# A nanobody interface on amoebiasin-2

The site on amoebiasin-2, from Entamoeba, poses a mixed chemical problem. A binder has to cover loops bearing proline and tryptophan while also satisfying the backbone groups and charged side chains of nearby strands. The binder here is a nanobody (VHH).

Target sequence: MKQFIFFALLCTSTYAAIHILTEKEDHATLHISFNDLIKIQLRTNPSTGYAWNIEYPTDTFSLSQDTIKAEPHPSGMVGFPSIREIQLKPLKVGTTTIKLGYSRPWEKGKEPLRSLTYSVVIR

Starting nanobody: QLQLVESGGGLVQAGGSMRLSCAASGSLDIYWNGWHRQAPGKQRELVAAIYGEATHYDDSVKGRFTISRDNTKNTVYLQMNSLKVEDTAVYYCARRPLSGNGKVYWGQGTQVTVSS

This is the structural model for those sequences.
Amino acid sequence: MKQFIFFALLCTSTYAAIHILTEKEDHATLHISFNDLIKIQLRTNPSTGYAWNIEYPTDTFSLSQDTIKAEPHPSGMVGFPSIREIQLKPLKVGTTTIKLGYSRPWEKGKEPLRSLTYSVVIR
Amino acid sequence: QLQLVESGGGLVQAGGSMRLSCAASGSLDIYWNGWHRQAPGKQRELVAAIYGEATHYDDSVKGRFTISRDNTKNTVYLQMNSLKVEDTAVYYCARRPLSGNGKVYWGQGTQVTVSS
Repeated sequence: MKQFIFFALLCTSTYAAIHILTEKEDHATLHISFNDLIKIQLRTNPSTGYAWNIEYPTDTFSLSQDTIKAEPHPSGMVGFPSIREIQLKPLKVGTTTIKLGYSRPWEKGKEPLRSLTYSVVIR
Repeated sequence: QLQLVESGGGLVQAGGSMRLSCAASGSLDIYWNGWHRQAPGKQRELVAAIYGEATHYDDSVKGRFTISRDNTKNTVYLQMNSLKVEDTAVYYCARRPLSGNGKVYWGQGTQVTVSS
């Protein structure tokens, strides 16, 4: 009579889907479940001083990862891009936006070289 | 919470050198770092910045100041050479995470006084 209570606790884990956003999804609308994750993957070249600056509502998302990974490249090649990987986890349901700008931090008042906007609907 | 610990500063004769240090928690690869200064009666101004391998300097210090970093110590340095009386100011280190919605973390500041 008691053995199935133990296994019910093990069966409640929900698979979290991971939704990938790149530069190609600019101005797209993403529909996700509350338990899903967003992974933003963007090309960057830190040697140029340009960086993606992300703006997101901190009451709506938490930042769970933020890394820059170099891609393999031939020796002697310069200016080879890296991948900035940012992972966000929803904190509440609703509709919101995530914005990114690609700029040098010391060039205040200049427009970003690139801008991205993602619309996100969280259920 | 990010904390910045500044060291260095003090009194130096014109033509002299000084090195400022700014240690912080966290990875330098996801932050850009800068040194700002505020002279008496003036607004705080950017002196030098570093992100990745790229550096930037205000024209007034170019060739005399060098910003650098040591990722193993999570520390950013400002080497100041050929100091002038007009370099007298409170120097602040600053760090901004690329994912921090534009929030800038400031050190408490260190006085640099250049006497003639």

All structures and binding outcomes are predictions, with no experimental measurements behind them. Numbering is sequential along each chain and follows no antibody scheme. Mutations are always in the binder. Each mutant is compared with the reference, the best design so far, and its mutations carry forward only if it becomes the new reference.

## The CDR3 edge and the CDR2 face

N101G removes a CDR3 side chain that hydrogen-bonds to the backbone of target Y56. Judged against the starting design, the mutant's predicted hold is firmer, and it becomes the reference. G101 only grazes target Y56 and T58, but binder G100 gains a backbone hydrogen bond with target I54, and binder Y51 reaches target W106. Binder S99 loses its contacts with target L63 and D66. Glycine may let the loop settle against the target's strand.

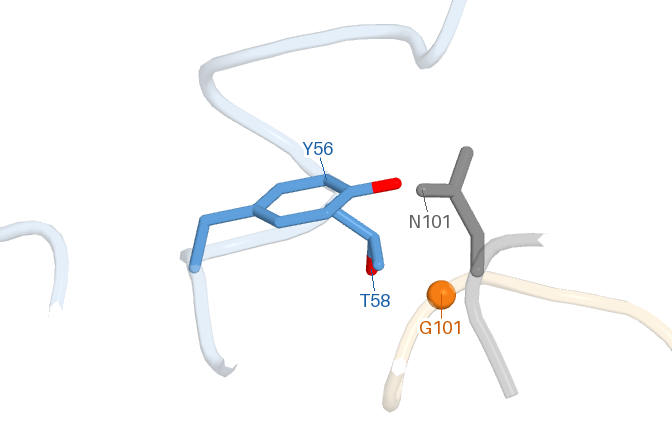
N101G near target Y56 and T58, with the old side chain gray, the new residue orange and target residues blue. The close-ups each come from a single predicted structure, whose polar contacts are dashed; the description keeps to bonds found in a majority of the models.

Y51F takes the hydroxyl from a CDR2 tyrosine that rests against target P46, G49, A51 and W106. Its computed effect on binding is negative. Phenylalanine keeps P46 and A51 but loses G49 and W106, suggesting that the hydroxyl helps seat the ring between the target's loops.

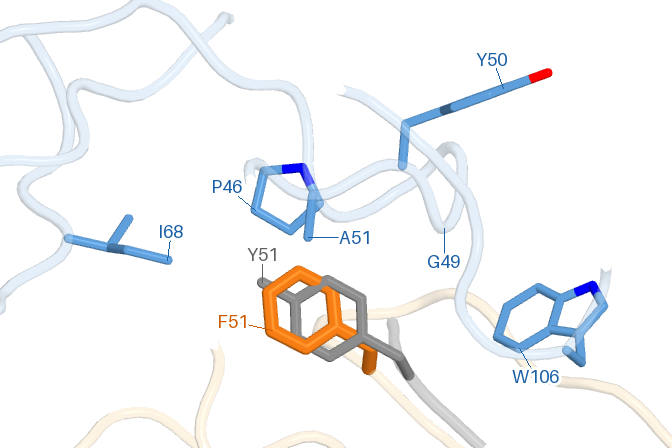
Y51F among target P46, G49, A51 and W106.

A54Y puts a large ring in place of a CDR2 methyl group that touches target W106. According to the prediction, this mutant binds far worse than the reference. No reliable binding geometry emerges, possibly because there is too little room for tyrosine.

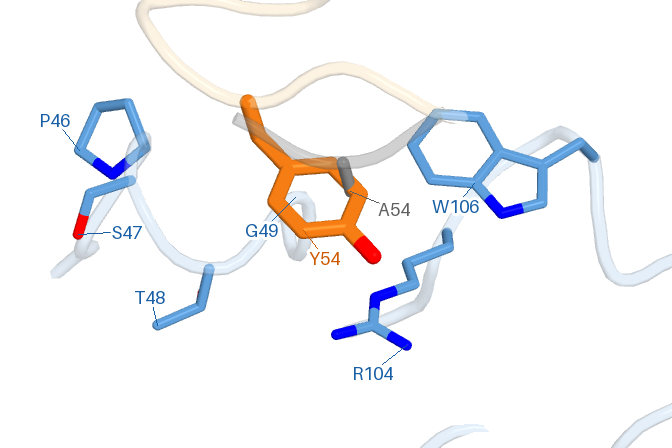
A54Y with target P46 through G49, R104 and W106.

## CDR1 and the other binding loops

D29P replaces a CDR1 aspartate that only brushes target I68. The modelled hold on the target is firmer, and this mutant becomes the reference. P29 packs against target L63 and D66. Binder I30 and S99 gain hydrogen bonds to D66, and I30 takes over packing against target R84 from binder L98. Proline probably helps by stiffening the loop, by removing a negative charge near D66, or both.

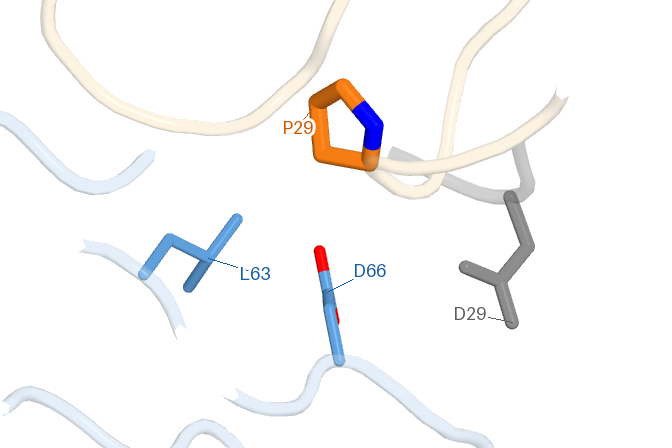
D29P beside target L63 and D66.

A54S adds a hydroxyl to the alanine lying against target W106. The expected effect on binding is neutral, and alanine stays. Serine keeps the same contact, which fits a position that accepts small side chains but not bulky ones.

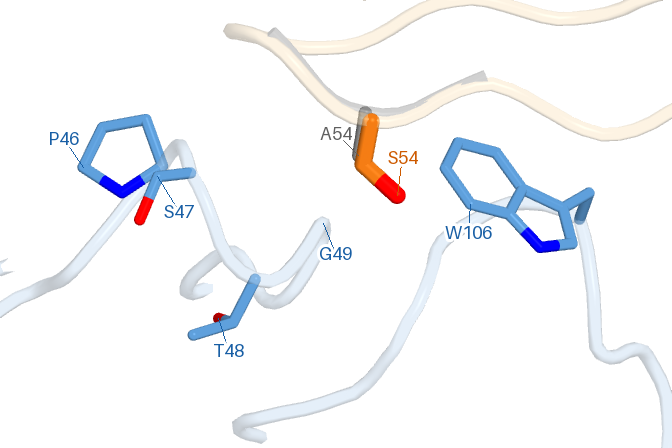
A54S with target P46 through G49 and W106.

L98H and G100M alter two CDR3 residues whose backbones hydrogen-bond to target I54, with L98 also touching target A51. The double mutant is predicted to bind far worse than the reference and cannot be placed with confidence. Either a polar ring at 98 or the loss of glycine's flexibility at 100 could upset the backbone pairing.

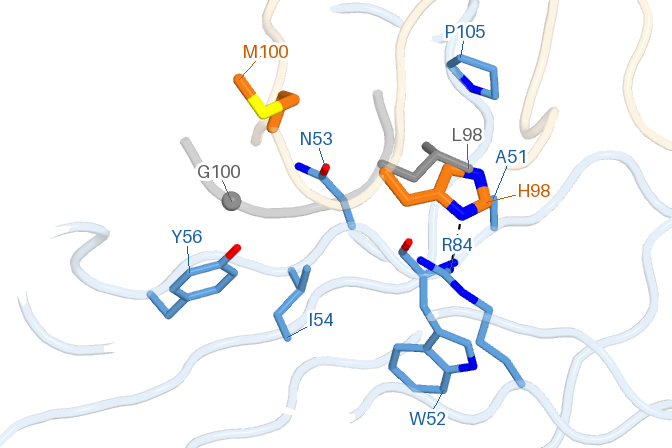
L98H and G100M near target A51, I54, Y56 and R84.

Y51W enlarges the ring that meets target P46, G49, A51 and W106, while G101K adds a long, positive side chain where glycine skims target T58. Judged against the reference, the computed hold is far looser, with no dependable pose. Tryptophan may crowd the target's loops, but its effect cannot be separated from that of lysine.

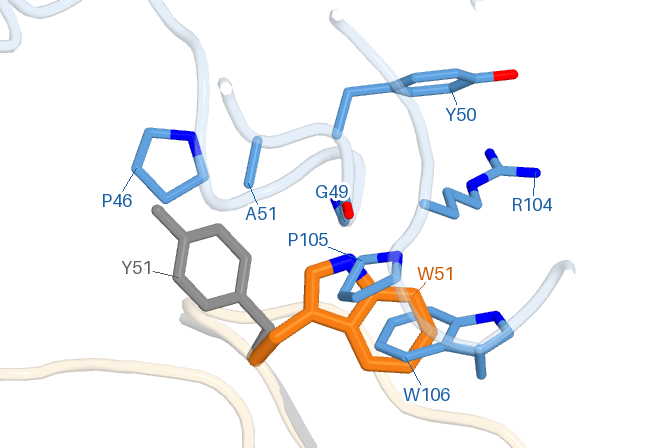
Y51W overlaid on the reference pose, near target P46, G49, A51 and W106.

R96D reverses the charge of a CDR3 arginine that sits close to the similarly positive target K108. The predicted effect is neutral, so arginine is retained. D96 forms a salt bridge with K108, while binder S99 loses a hydrogen bond to target R84. These changes may offset each other, or the salt bridge may barely repay the cost of displacing water.

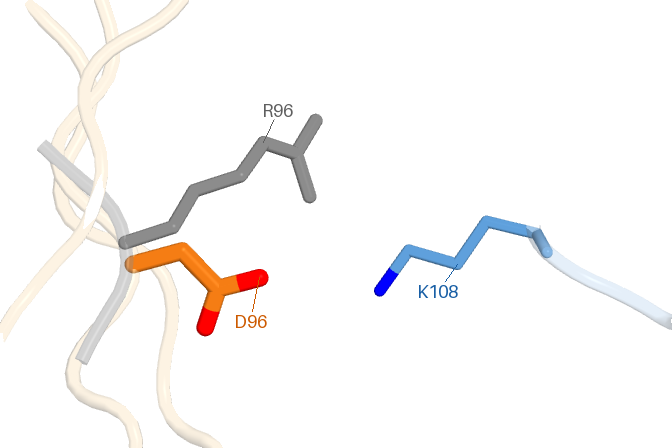
R96D beside target K108.

## Around target W106 and D66

W32V shrinks the CDR1 tryptophan lying on target P105 and W106, and A49Y enlarges a CDR2 alanine that also touches W106. According to the prediction, the mutant binds far worse than the reference. V32 reaches only P105. Y49 contacts W106, but binder Y51 and A54 no longer do, and binder E53 leaves target S47. The redistributed bulk seems to disturb the whole patch, though neither mutation is isolated.

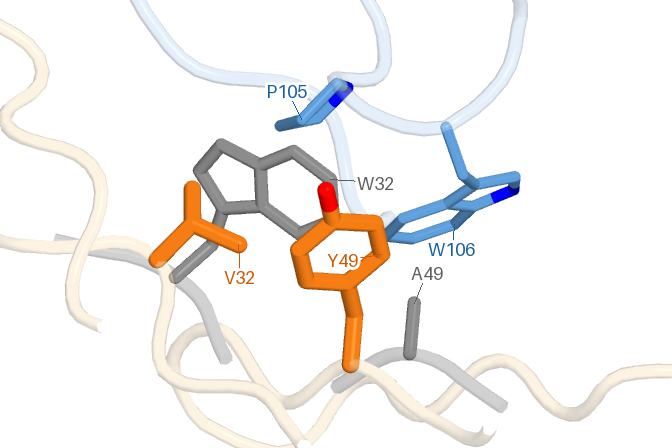
W32V and A49Y with target P105 and W106.

I30Y replaces a CDR1 isoleucine that packs against target D66, I68 and R84 and hydrogen-bonds to D66 through its backbone. The mutant's modelled hold is looser than the reference's. Tyrosine touches target D66, T67 and I68 and bonds to the I68 backbone, but gives up R84 and the bond to D66. Binder S99 also loses its bonds to D66 and R84, so the larger ring probably displaces more useful contacts than it adds.

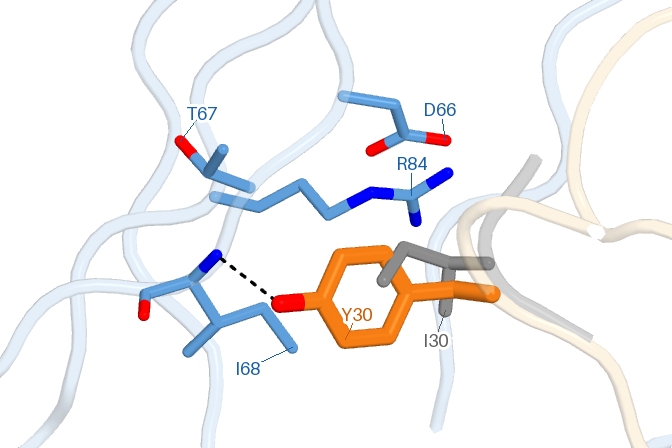
I30Y with target D66, T67, I68 and R84.

I30W and W32F enlarge that same isoleucine and shrink the ring over target P105 and W106. Their computed effect on binding is strongly negative. Without a trustworthy complex, crowding at 30 and lost coverage at 32 both remain plausible causes.

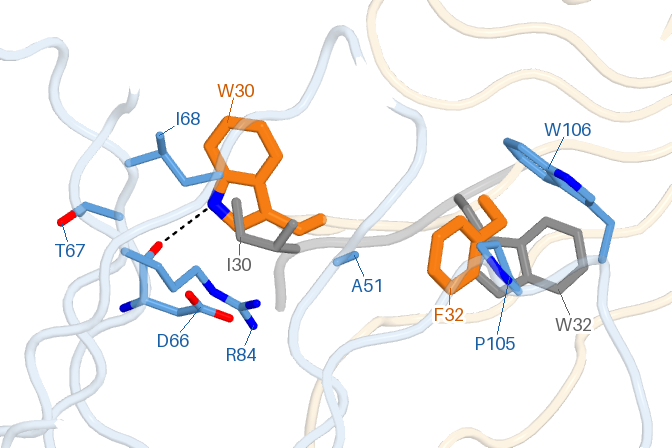
I30W and W32F near target D66, I68, R84, P105 and W106.

Y51D substitutes a short acid for the ring that contacts target P46, G49, A51 and W106. This mutant is expected to bind far worse than the reference, and its placement is uncertain. Aspartate likely forfeits the ring's packing while bringing a charge into a largely nonpolar patch.

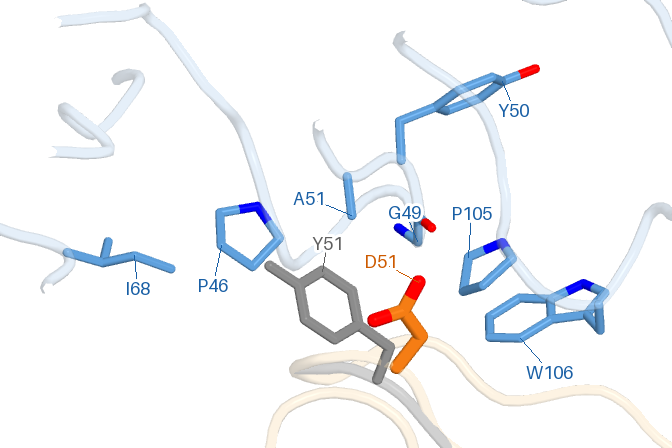
Y51D overlaid on the reference pose, near target P46, G49, A51 and W106.

Y51N puts a small amide in that same patch, while R96I removes the positive charge near target K108. Against the reference, the predicted hold is far looser, and no clear pose results. Losing the ring would fit the other results at 51, although isoleucine may also contribute.

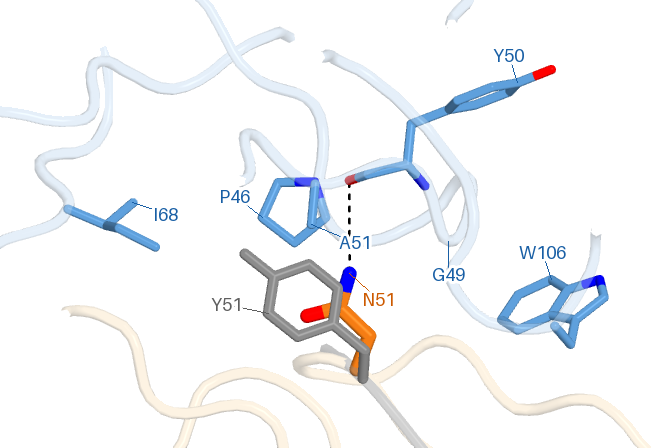
Y51N among target P46, G49, A51 and W106.

A49R exchanges an alanine touching target W106 for a long, charged residue. The modelled effect is strongly negative, leaving the binder without a well-defined position. Arginine may be too large or too polar for the space beside the target's tryptophan.

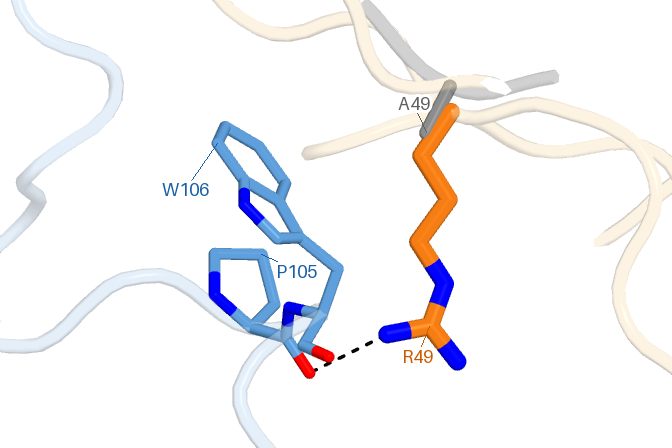
A49R beside target P105 and W106.

## The target's strands and adjoining loops

S99D and G101D add two acids to CDR3, where serine hydrogen-bonds to target D66 and R84 and glycine lightly touches target T58. According to the prediction, the mutant binds far worse than the reference. Its contacts cannot be assigned reliably. Repulsion between binder D99 and target D66 is plausible, but the pair does not isolate it.

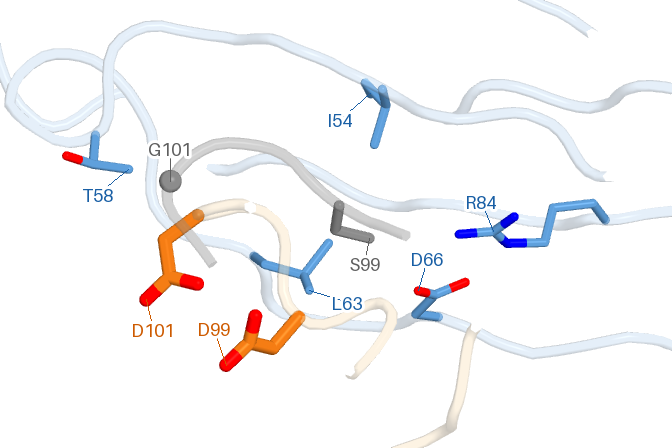
S99D and G101D overlaid on the reference pose, near target T58, D66 and R84.

L98T and S99K replace the leucine that meets target A51 and I54 and the serine that bridges target D66 and R84. The computed hold is far looser than the reference's, with no convincing arrangement of the chains. Threonine offers less nonpolar surface, and lysine may be too long or be repelled by R84, so either could be responsible.

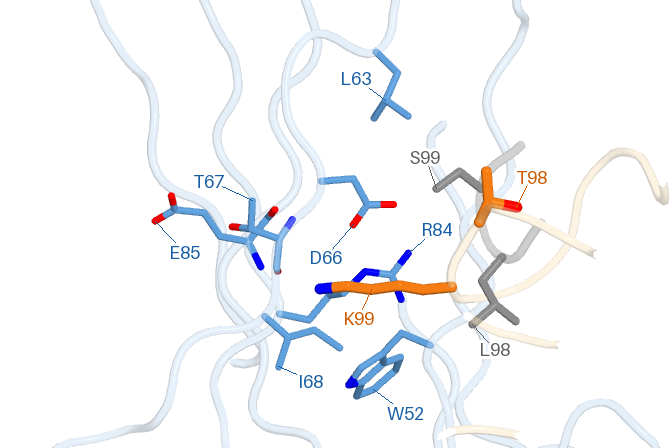
L98T and S99K near target W52, L63, D66 and R84.

I30H and A54N bring polar groups to the isoleucine against target D66, I68 and R84 and the alanine against target W106. Their predicted effect is strongly negative, and the binding geometry is unresolved. Histidine may fit poorly and asparagine may be too big, but their shares are unknown.

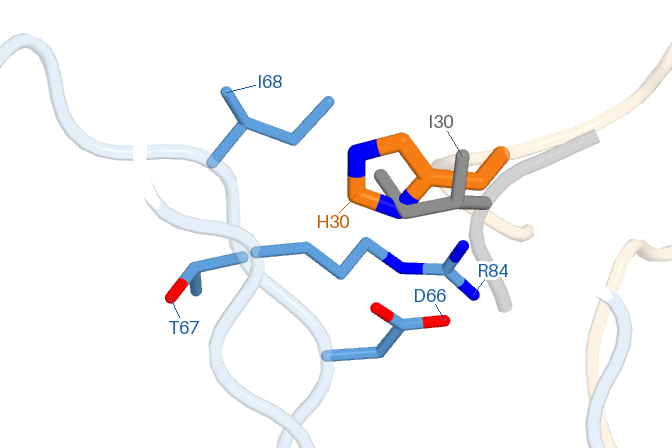
I30H with target D66, T67, I68 and R84.

N33D changes a CDR1 residue with no consistent target contact, and G101E extends the glycine that grazes target T58. This mutant is predicted to bind far better than the reference and takes its place. E101 packs against target P57 and T58 and hydrogen-bonds to the T58 backbone. Binder G100 adds a backbone bond with target Y56, while binder S99 releases target D66 and R84. The longer run of CDR3 contacts may explain the gain. D33 still lacks a steady contact, but an indirect contribution cannot be excluded.

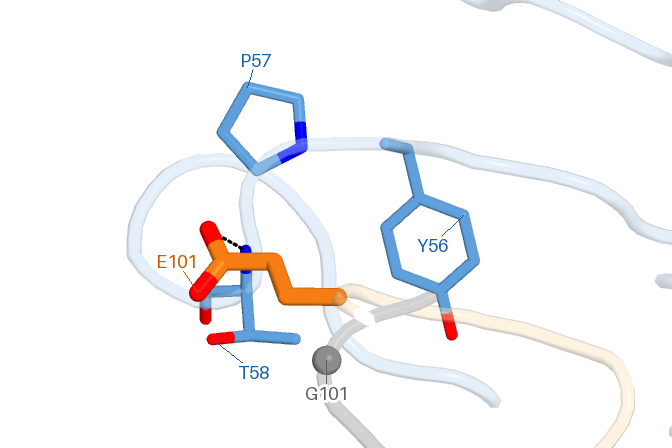
G101E beside target Y56, P57 and T58.

W32F, now on its own, reduces the ring that covers target P105 and W106. Judged against the new reference, its modelled hold is far looser. Phenylalanine touches both residues, yet binder Y51 loses target W106 and binder L98 loses target A51. The larger tryptophan ring appears to support its neighbours' packing as well as its own.

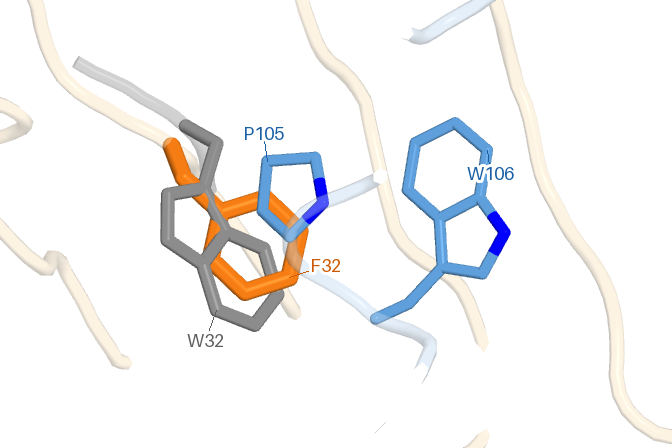
W32F against target P105 and W106.

## What the target asks of a binder

The best design of the series differs from the start by D29P, N33D and N101E. It is predicted to bind far better, with a confidently modelled interface.

Final nanobody: QLQLVESGGGLVQAGGSMRLSCAASGSLPIYWDGWHRQAPGKQRELVAAIYGEATHYDDSVKGRFTISRDNTKNTVYLQMNSLKVEDTAVYYCARRPLSGEGKVYWGQGTQVTVSS

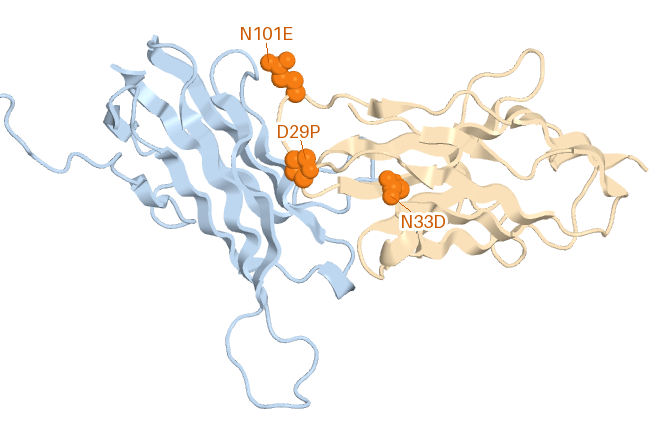
The final complex, with the target pale blue, the binder pale orange and side chains that differ from the start as orange spheres.

Around the target's P46 and W106 loops, the predictions favor tryptophan at binder position 32 and tyrosine at 51, with even phenylalanine falling short at either. They favor small residues alongside: alanine at 49, and alanine or serine at 54. Against the strand carrying target D66, they prefer proline at binder position 29 and isoleucine at 30.

In CDR3, the favored arrangement has L98 and G100 pairing their backbones with target I54, and G100 also with target Y56. Binder E101, tested only together with D33, extends the contact to target P57 and T58. The hydrogen bonds of binder S99 appear dispensable, although both double mutants with a charge there fare badly, and a salt bridge from position 96 brings no predicted gain. The predictions argue against bulk at 49 or 54, rings at 30, a smaller side chain at 32 and short polar residues at 51.